Biochemist: The starting design is a 68-residue minibinder against bacterial desulfoferrodoxin.

The target sequence is: MRKFYLCKKCGNVVSLLVNGQGTLSCCGEPMEELTANTVDAAVEKHVPSYDVRDNKIVVKVGEVMHPMDEDHYINFVALEYDDTIDIHNFKPGDDPFWIFDYQEGATIYAYCNKHGLWKVDIN

The binder starts as: GLEDEEFELVFEWDGIYVFLSPRYIHVIRVRDGEIEVESSDANGVPVYEDAERVAMRLLREVERRRRR

Predicted starting complex, target first:
């Protein structure tokens, strides 16, 4: 399972391709590991909602549409399965939805630049 | 093509309509009286032929069912 790290100074979000057990730093400080579903914010706008039909996963963020403003938006969604992660980046003004190919046992992530990382597992 | 498929409305959200069939994905955005259509096959390859006509048909079906 991939881990994501944040630099609170510049907003960089990174993930390691290989974990060498070192400490990640950015802007002179250790990066913060993002833990999904732990920020006290509107669950209905942040936890990804999905529907599986015809070997596709239709993802929206969230049950209630999240803002997509210049300073507050869903920066990306991702689908993690087996040894693969499939990431789609958004820009401000985009609609926060995406369609992935279905993958059994996958996890969907969504990242909000103000309210952190959120996830849901696909049954 | 698109005209030969039976689509299911799987998602409606803030003027965005997603219709799926086994072979195609049909995304329709309705904003401020404008309609934007984005259609693709199951592999994500864009499909242009008949896309707007199929979109208008599907939207009329949705509206007709809601007026009952």

How does it sit?

Structural biologist: Three binder strands lie against target strands and loops. The binder's Phe11 rests on the target's Val58 and Lys60, while its Trp13 reaches Lys60, Val61, Val64, Met65 and Pro96. Its Ile16, Val27 and Arg29 gather around target Phe97. Salt bridges join binder Glu8 to target Arg53, and binder Arg29 and Arg31 to target Asp95. All structures and binding effects here are computed, and only experiments could confirm them.

Biochemist: Each step mutates the incumbent, the best binder so far. What do Leu20 to His and Val27 to Ala do?

Structural biologist: Predicted affinity decreases. Leu20 lies against target Arg53 and Val27 against target Phe97, but the variant cannot be placed reliably. Lost hydrophobic surface at either position could be responsible.

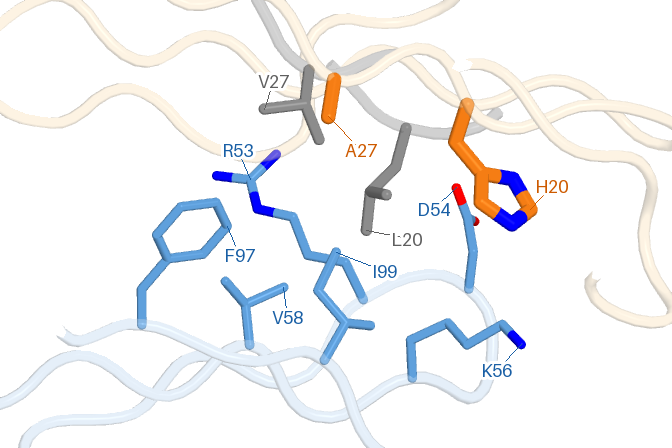
Leu20 to His and Val27 to Ala near target Arg53 and Phe97, with old side chains gray, new ones orange and target residues blue. Throughout, dashed lines are the polar contacts of just the one model drawn; the text follows the consensus of the predictions, so the two can differ.

Biochemist: What about Pro22 to Asn, Ile25 to Glu and Ala42 to Gly?

Structural biologist: This variant is less likely to bind, by the model, and its placement is uncertain. In the incumbent, Ile25 meets target Lys56 and Ile99, Ala42 makes a backbone hydrogen bond to that lysine, and Pro22 grazes target Asp54. A charge beside the isoleucine, or looser loops, may be costly.

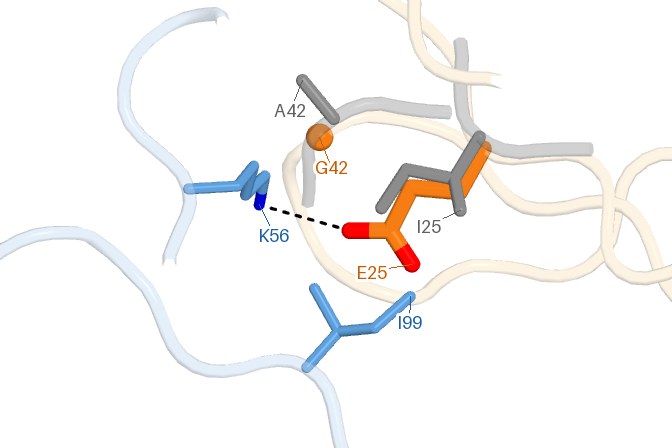
Ile25 to Glu and Ala42 to Gly beside target Lys56 and Ile99.

Biochemist: And Phe11 to Leu alone?

Structural biologist: Predicted affinity increases, making this the incumbent. Leucine keeps the contacts with target Val58 and Lys60 and adds Phe97, while binder Leu20 gains target Lys56. A smaller aliphatic side chain may let the sheets settle together better.

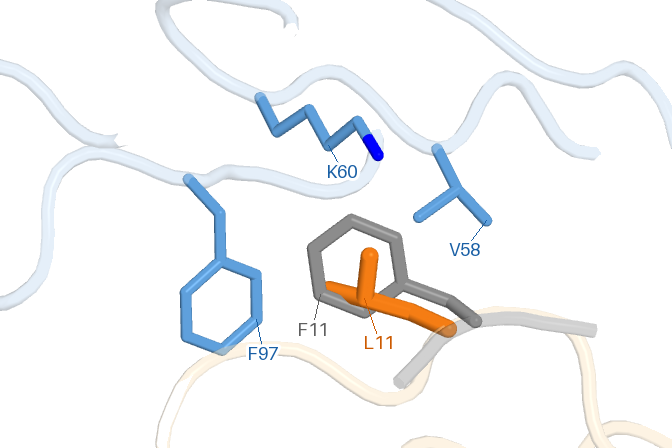
Phe11 to Leu among target Val58, Lys60 and Phe97.

Biochemist: What follows from Leu11 to Met with Arg29 to Phe?

Structural biologist: Binding becomes more likely, by the model, and both mutations carry forward. Met11 keeps leucine's partners, while Phe29 trades the salt bridge with target Asp95 for contact with Phe97. Binder Val10 gains target Asp51 and Val58, and Trp13 gains a hydrogen bond to the backbone of target Glu63. Aromatic packing and methionine's flexibility may both help.

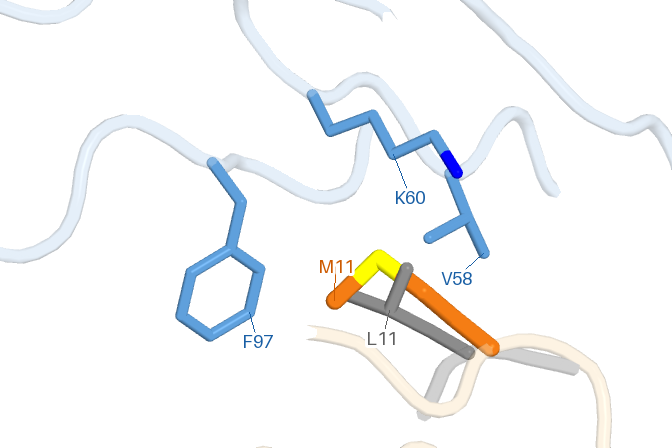
Leu11 to Met among target Val58, Lys60 and Phe97.

Biochemist: How do Trp13 to Phe and Ser21 to Arg fare?

Structural biologist: Predicted affinity decreases sharply, with no dependable arrangement of the complex. Phenylalanine is smaller than tryptophan and lacks its ring NH, so it may sacrifice both packing and the hydrogen bond to target Glu63. Ser21 only brushes target Asp54, but a bulky arginine there could also contribute.

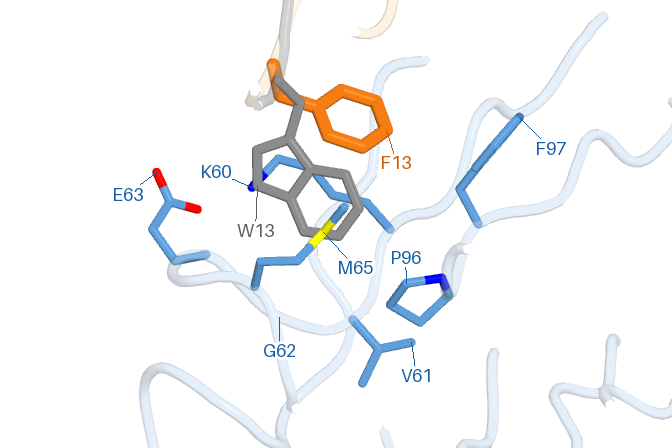
Trp13 to Phe near target Lys60, Glu63, Met65 and Pro96.

Biochemist: Ile25 to Val and Val27 to Glu?

Structural biologist: The model makes binding less likely. The shorter Val25 scarcely reaches target Lys56 and Ile99, both of which isoleucine contacts. Glu27 keeps target Phe97 and adds Ile99, but a carboxylate probably suits those nonpolar neighbours poorly.

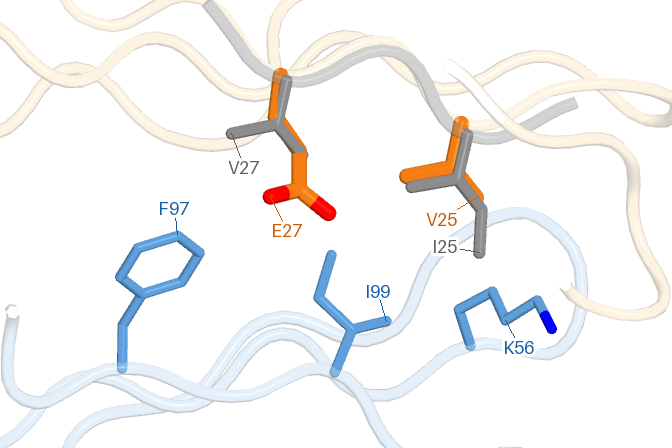
Val27 to Glu and Ile25 to Val facing target Lys56, Phe97 and Ile99.

Biochemist: What about Glu12 to Asp, Ser21 to Thr and Ala42 to Ser?

Structural biologist: Together they decrease predicted affinity. Position 12 still has no steady partner, 21 still grazes target Asp54, and 42 keeps its backbone bond to target Lys56. Elsewhere, binder Val10, Val18 and Pro22 lose target Asp51, Val58 and Asp54 respectively, suggesting an indirect shift in fit.

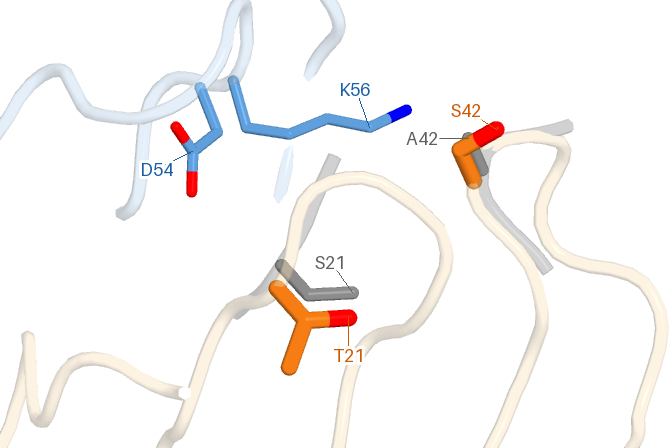
Ala42 to Ser and Ser21 to Thr near target Asp54 and Lys56.

Biochemist: Suppose Glu12 to Asp and Ser21 to Thr come with Val62 to Ala instead.

Structural biologist: That design is also less likely to bind, by the model. Binder position 62 is in the helix, without lasting target contact, and contacts at the mutated sites are unchanged. Trp13 gains a hydrogen bond to the backbone of target Gly62, but binder Val10, Pro22 and Ile25 lose target Asp51, Asp54 and Ile99 respectively, which may outweigh it.

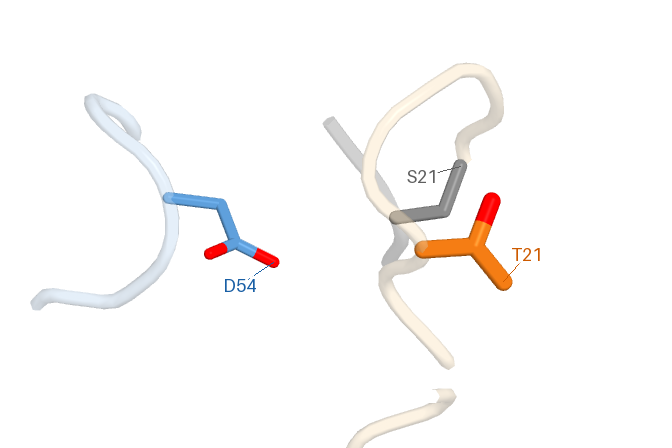
Ser21 to Thr beside target Asp54.

Biochemist: What happens with Glu8 to Val and Ile16 to Leu?

Structural biologist: There is a large decrease in predicted affinity, and no trustworthy placement. Valine cannot make Glu8's salt bridge to target Arg53. Ile16 sits against target Asp95 and Phe97, where leucine's different branching may fit less well. Either could matter.

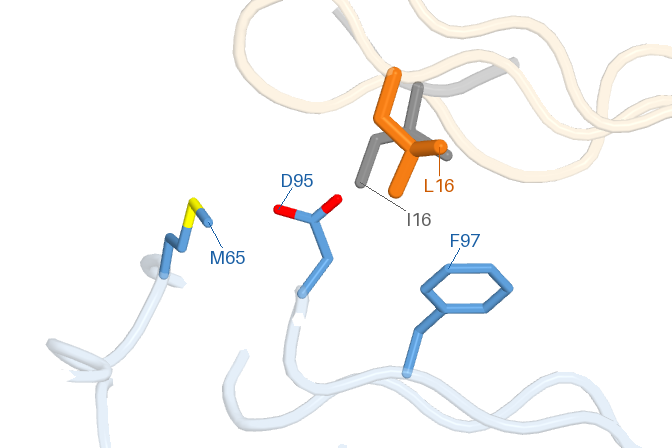
Ile16 to Leu near target Met65, Asp95 and Phe97.

Biochemist: And Pro22 to Arg with Ile25 to Val?

Structural biologist: Predicted affinity decreases. Pro22 rests against target Asp54, whereas arginine hardly engages it despite the opposite charge. Val25 again falls short of target Lys56 and Ile99, suggesting that isoleucine's extra carbon is useful.

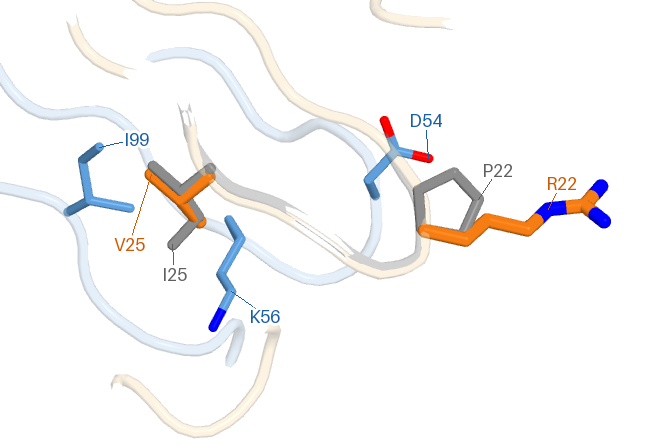
Ile25 to Val and Pro22 to Arg near target Asp54, Lys56 and Ile99.

Biochemist: How about Glu8 to Lys and Leu20 to Tyr?

Structural biologist: Binding is far less likely, by the model, and the new contacts are uncertain. Lysine removes Glu8's like-charge pairing with target Asp54, but puts a positive charge by target Arg53 in place of a salt bridge. Tyrosine may also crowd Leu20's spot against target Arg53 and Lys56.

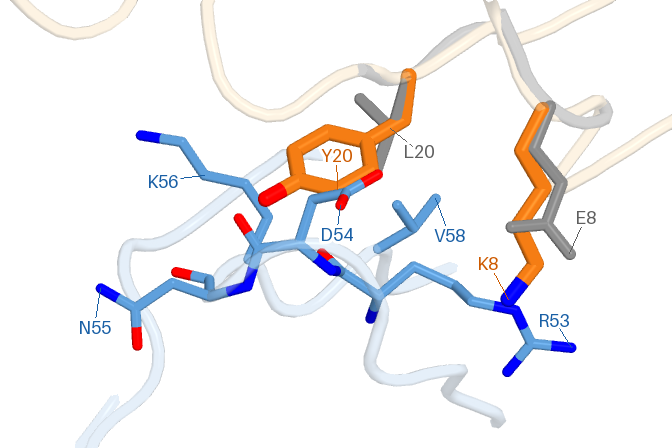
Leu20 to Tyr and Glu8 to Lys, overlaid on the incumbent's pose, near target Arg53, Asp54 and Lys56.

Biochemist: What of Trp13 to Phe, Val18 to Ala and Phe29 to Arg?

Structural biologist: Predicted affinity decreases greatly, leaving no reliable docking. In the incumbent, Val18 touches target Val58 and Phe97, and Phe29 also meets that ring. Changing both while shrinking Trp13 probably strips away much of the hydrophobic contact.

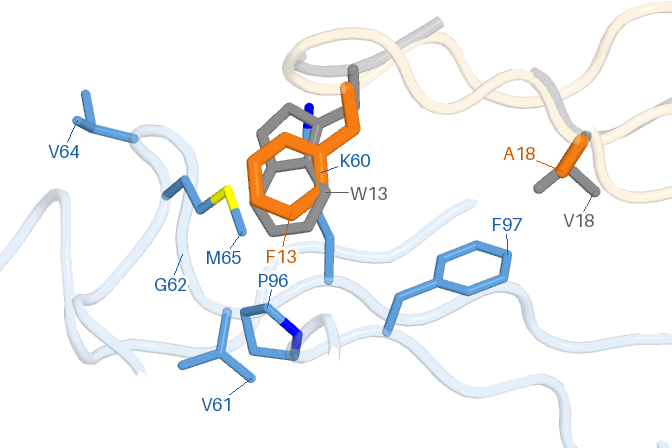
Trp13 to Phe and Val18 to Ala near target Lys60, Met65, Pro96 and Phe97.

Biochemist: Glu8 to His, Trp13 to Gly and Ser21 to Asn?

Structural biologist: By the model, this one is much less likely to bind, and its position is unresolved. Glycine removes the ring that lies against target Met65 and Pro96, and histidine takes away the acid paired with target Arg53. Those losses seem likelier causes than the change at peripheral Ser21.

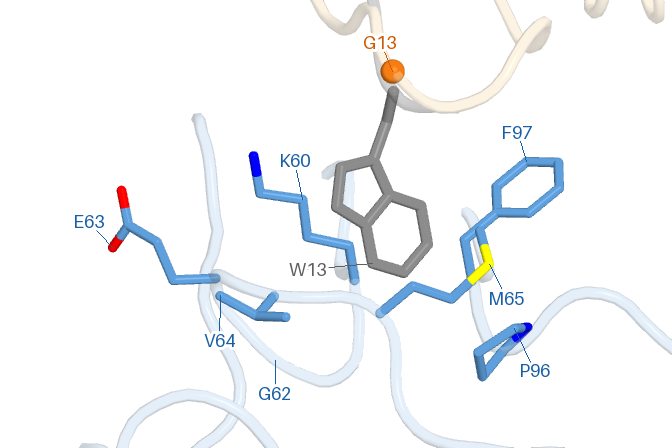
Trp13 to Gly, overlaid on the incumbent's pose, near target Lys60, Glu63, Met65 and Pro96.

Biochemist: What do Ser21 to Thr, His26 to Val and Ala42 to Ser give?

Structural biologist: An increase in predicted affinity, so all three enter the incumbent. The contacts don't explain it: those at 21 and 42 persist, position 26 has no steady partner, and binder Ile25 loses target Lys56. Valine may favor the strand, but no step tests it alone.

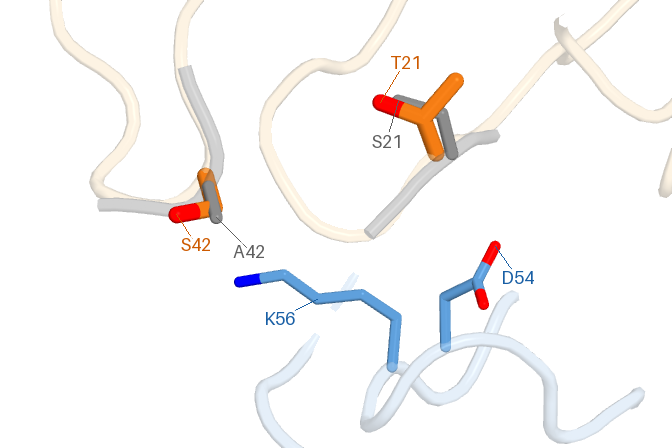
Ala42 to Ser and Ser21 to Thr beside target Asp54 and Lys56.

Biochemist: And Met11 to Gln, Phe29 to Leu and Ser42 to Ala?

Structural biologist: Predicted affinity decreases steeply. Positions 11 and 29 both lose target Phe97: Gln11 retains only target Val58 and Lys60, and Leu29 just skims target Asp95. The backbone bond at 42 survives, so uncovering Phe97 is the plausible cause.

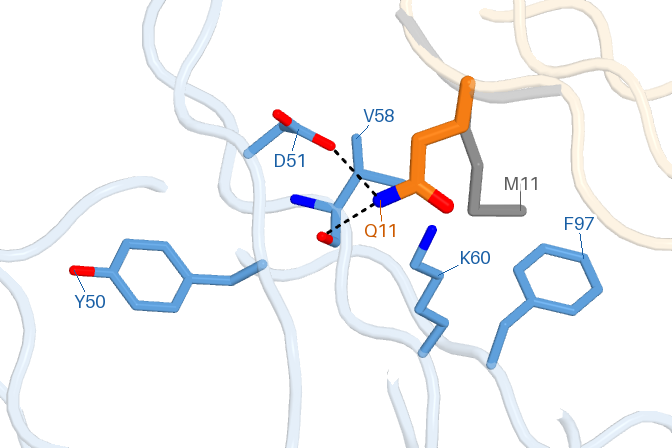
Met11 to Gln near target Val58, Lys60 and Phe97.

Biochemist: What about Thr21 to Ser with Val62 to Ala?

Structural biologist: Predicted affinity is essentially unchanged, and the incumbent stays. Either residue at 21 only brushes target Asp54, and binder position 62 remains off the interface. Binder Pro22 loses its contact with that aspartate at little apparent cost.

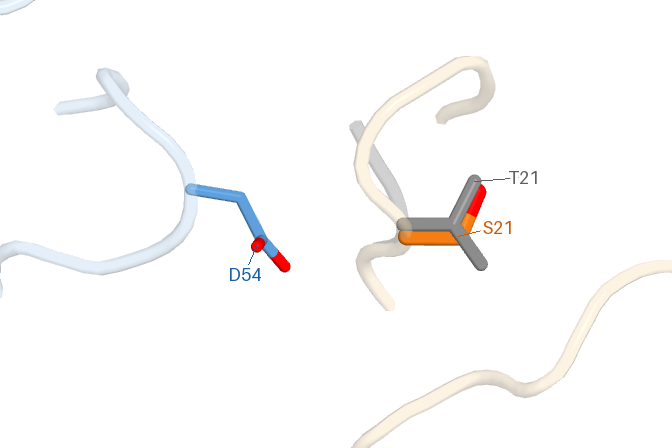
Thr21 to Ser beside target Asp54.

Biochemist: How do Leu20 to Ser and Phe29 to Arg compare?

Structural biologist: They make binding less likely, by the model. Ser20 exchanges leucine's packing against target Arg53 and Lys56 for a hydrogen bond to Asp54. Arg29 leaves target Phe97 and restores the Asp95 salt bridge. Binder Trp13 and Thr21 also gain hydrogen bonds, to target Gly62 and Asp54. Polar contacts compete with water, so they may not repay the lost packing.

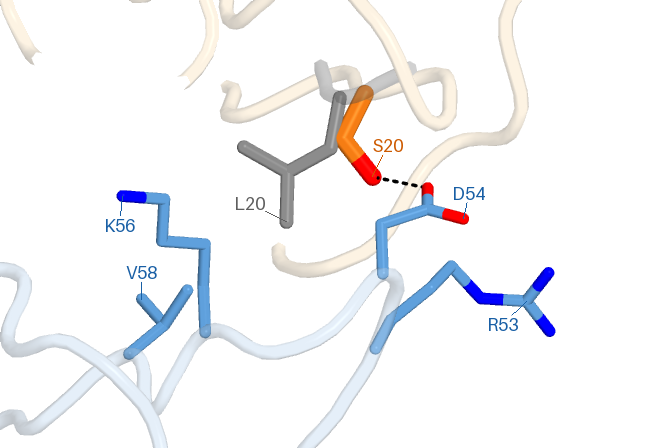
Leu20 to Ser near target Arg53, Asp54 and Lys56.

Biochemist: And Glu12 to Asp with Arg65 to Ala?

Structural biologist: Predicted affinity increases, and both are kept. Neither binder position, 12 in the first strand or 65 in the helix, holds a target contact before or after, so the interface offers no explanation. Asp12 also appears in two losing steps, which cautions against crediting it.

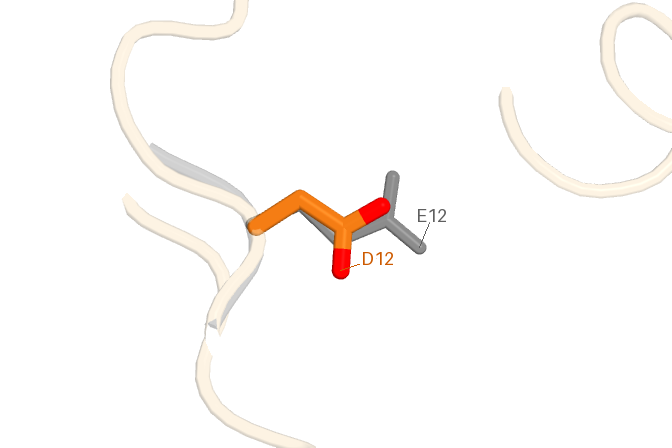
Glu12 to Asp, with no target residue close enough to draw.

Biochemist: Which design is best overall?

Structural biologist: That one, with predicted affinity far above the start and a confidently modelled interface. It carries Phe11 to Met, Glu12 to Asp, Ser21 to Thr, His26 to Val, Arg29 to Phe, Ala42 to Ser and Arg65 to Ala.

Its sequence is: GLEDEEFELVMDWDGIYVFLTPRYIVVIFVRDGEIEVESSDSNGVPVYEDAERVAMRLLREVERARRR

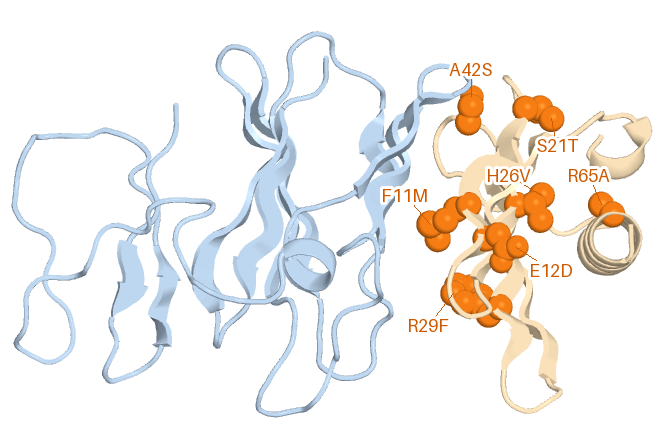
The final complex, with the target pale blue, the binder pale orange and side chains that differ from the start as orange spheres.

Biochemist: So what does this target want from a binder?

Structural biologist: The predictions favor hydrophobic cover for target Phe97, Val58 and Ile99, supplied by binder Val10, Met11, Ile16, Val18, Ile25, Val27 and an aromatic Phe29. They favor tryptophan at 13 for broad loop contact and a hydrogen bond, and leucine at 20 against target Arg53 and Lys56. Around these, the best design keeps an acid at 8 for target Arg53, a base at 31 for target Asp95, and a backbone bond from 42 to target Lys56.

Most mutations come in groups, so individual preferences remain inferences. Still, the predictions argue against shrinking Trp13 or Ile25, removing the acid at 8, or putting polar side chains on the hydrophobic face, even when they add a hydrogen bond or salt bridge.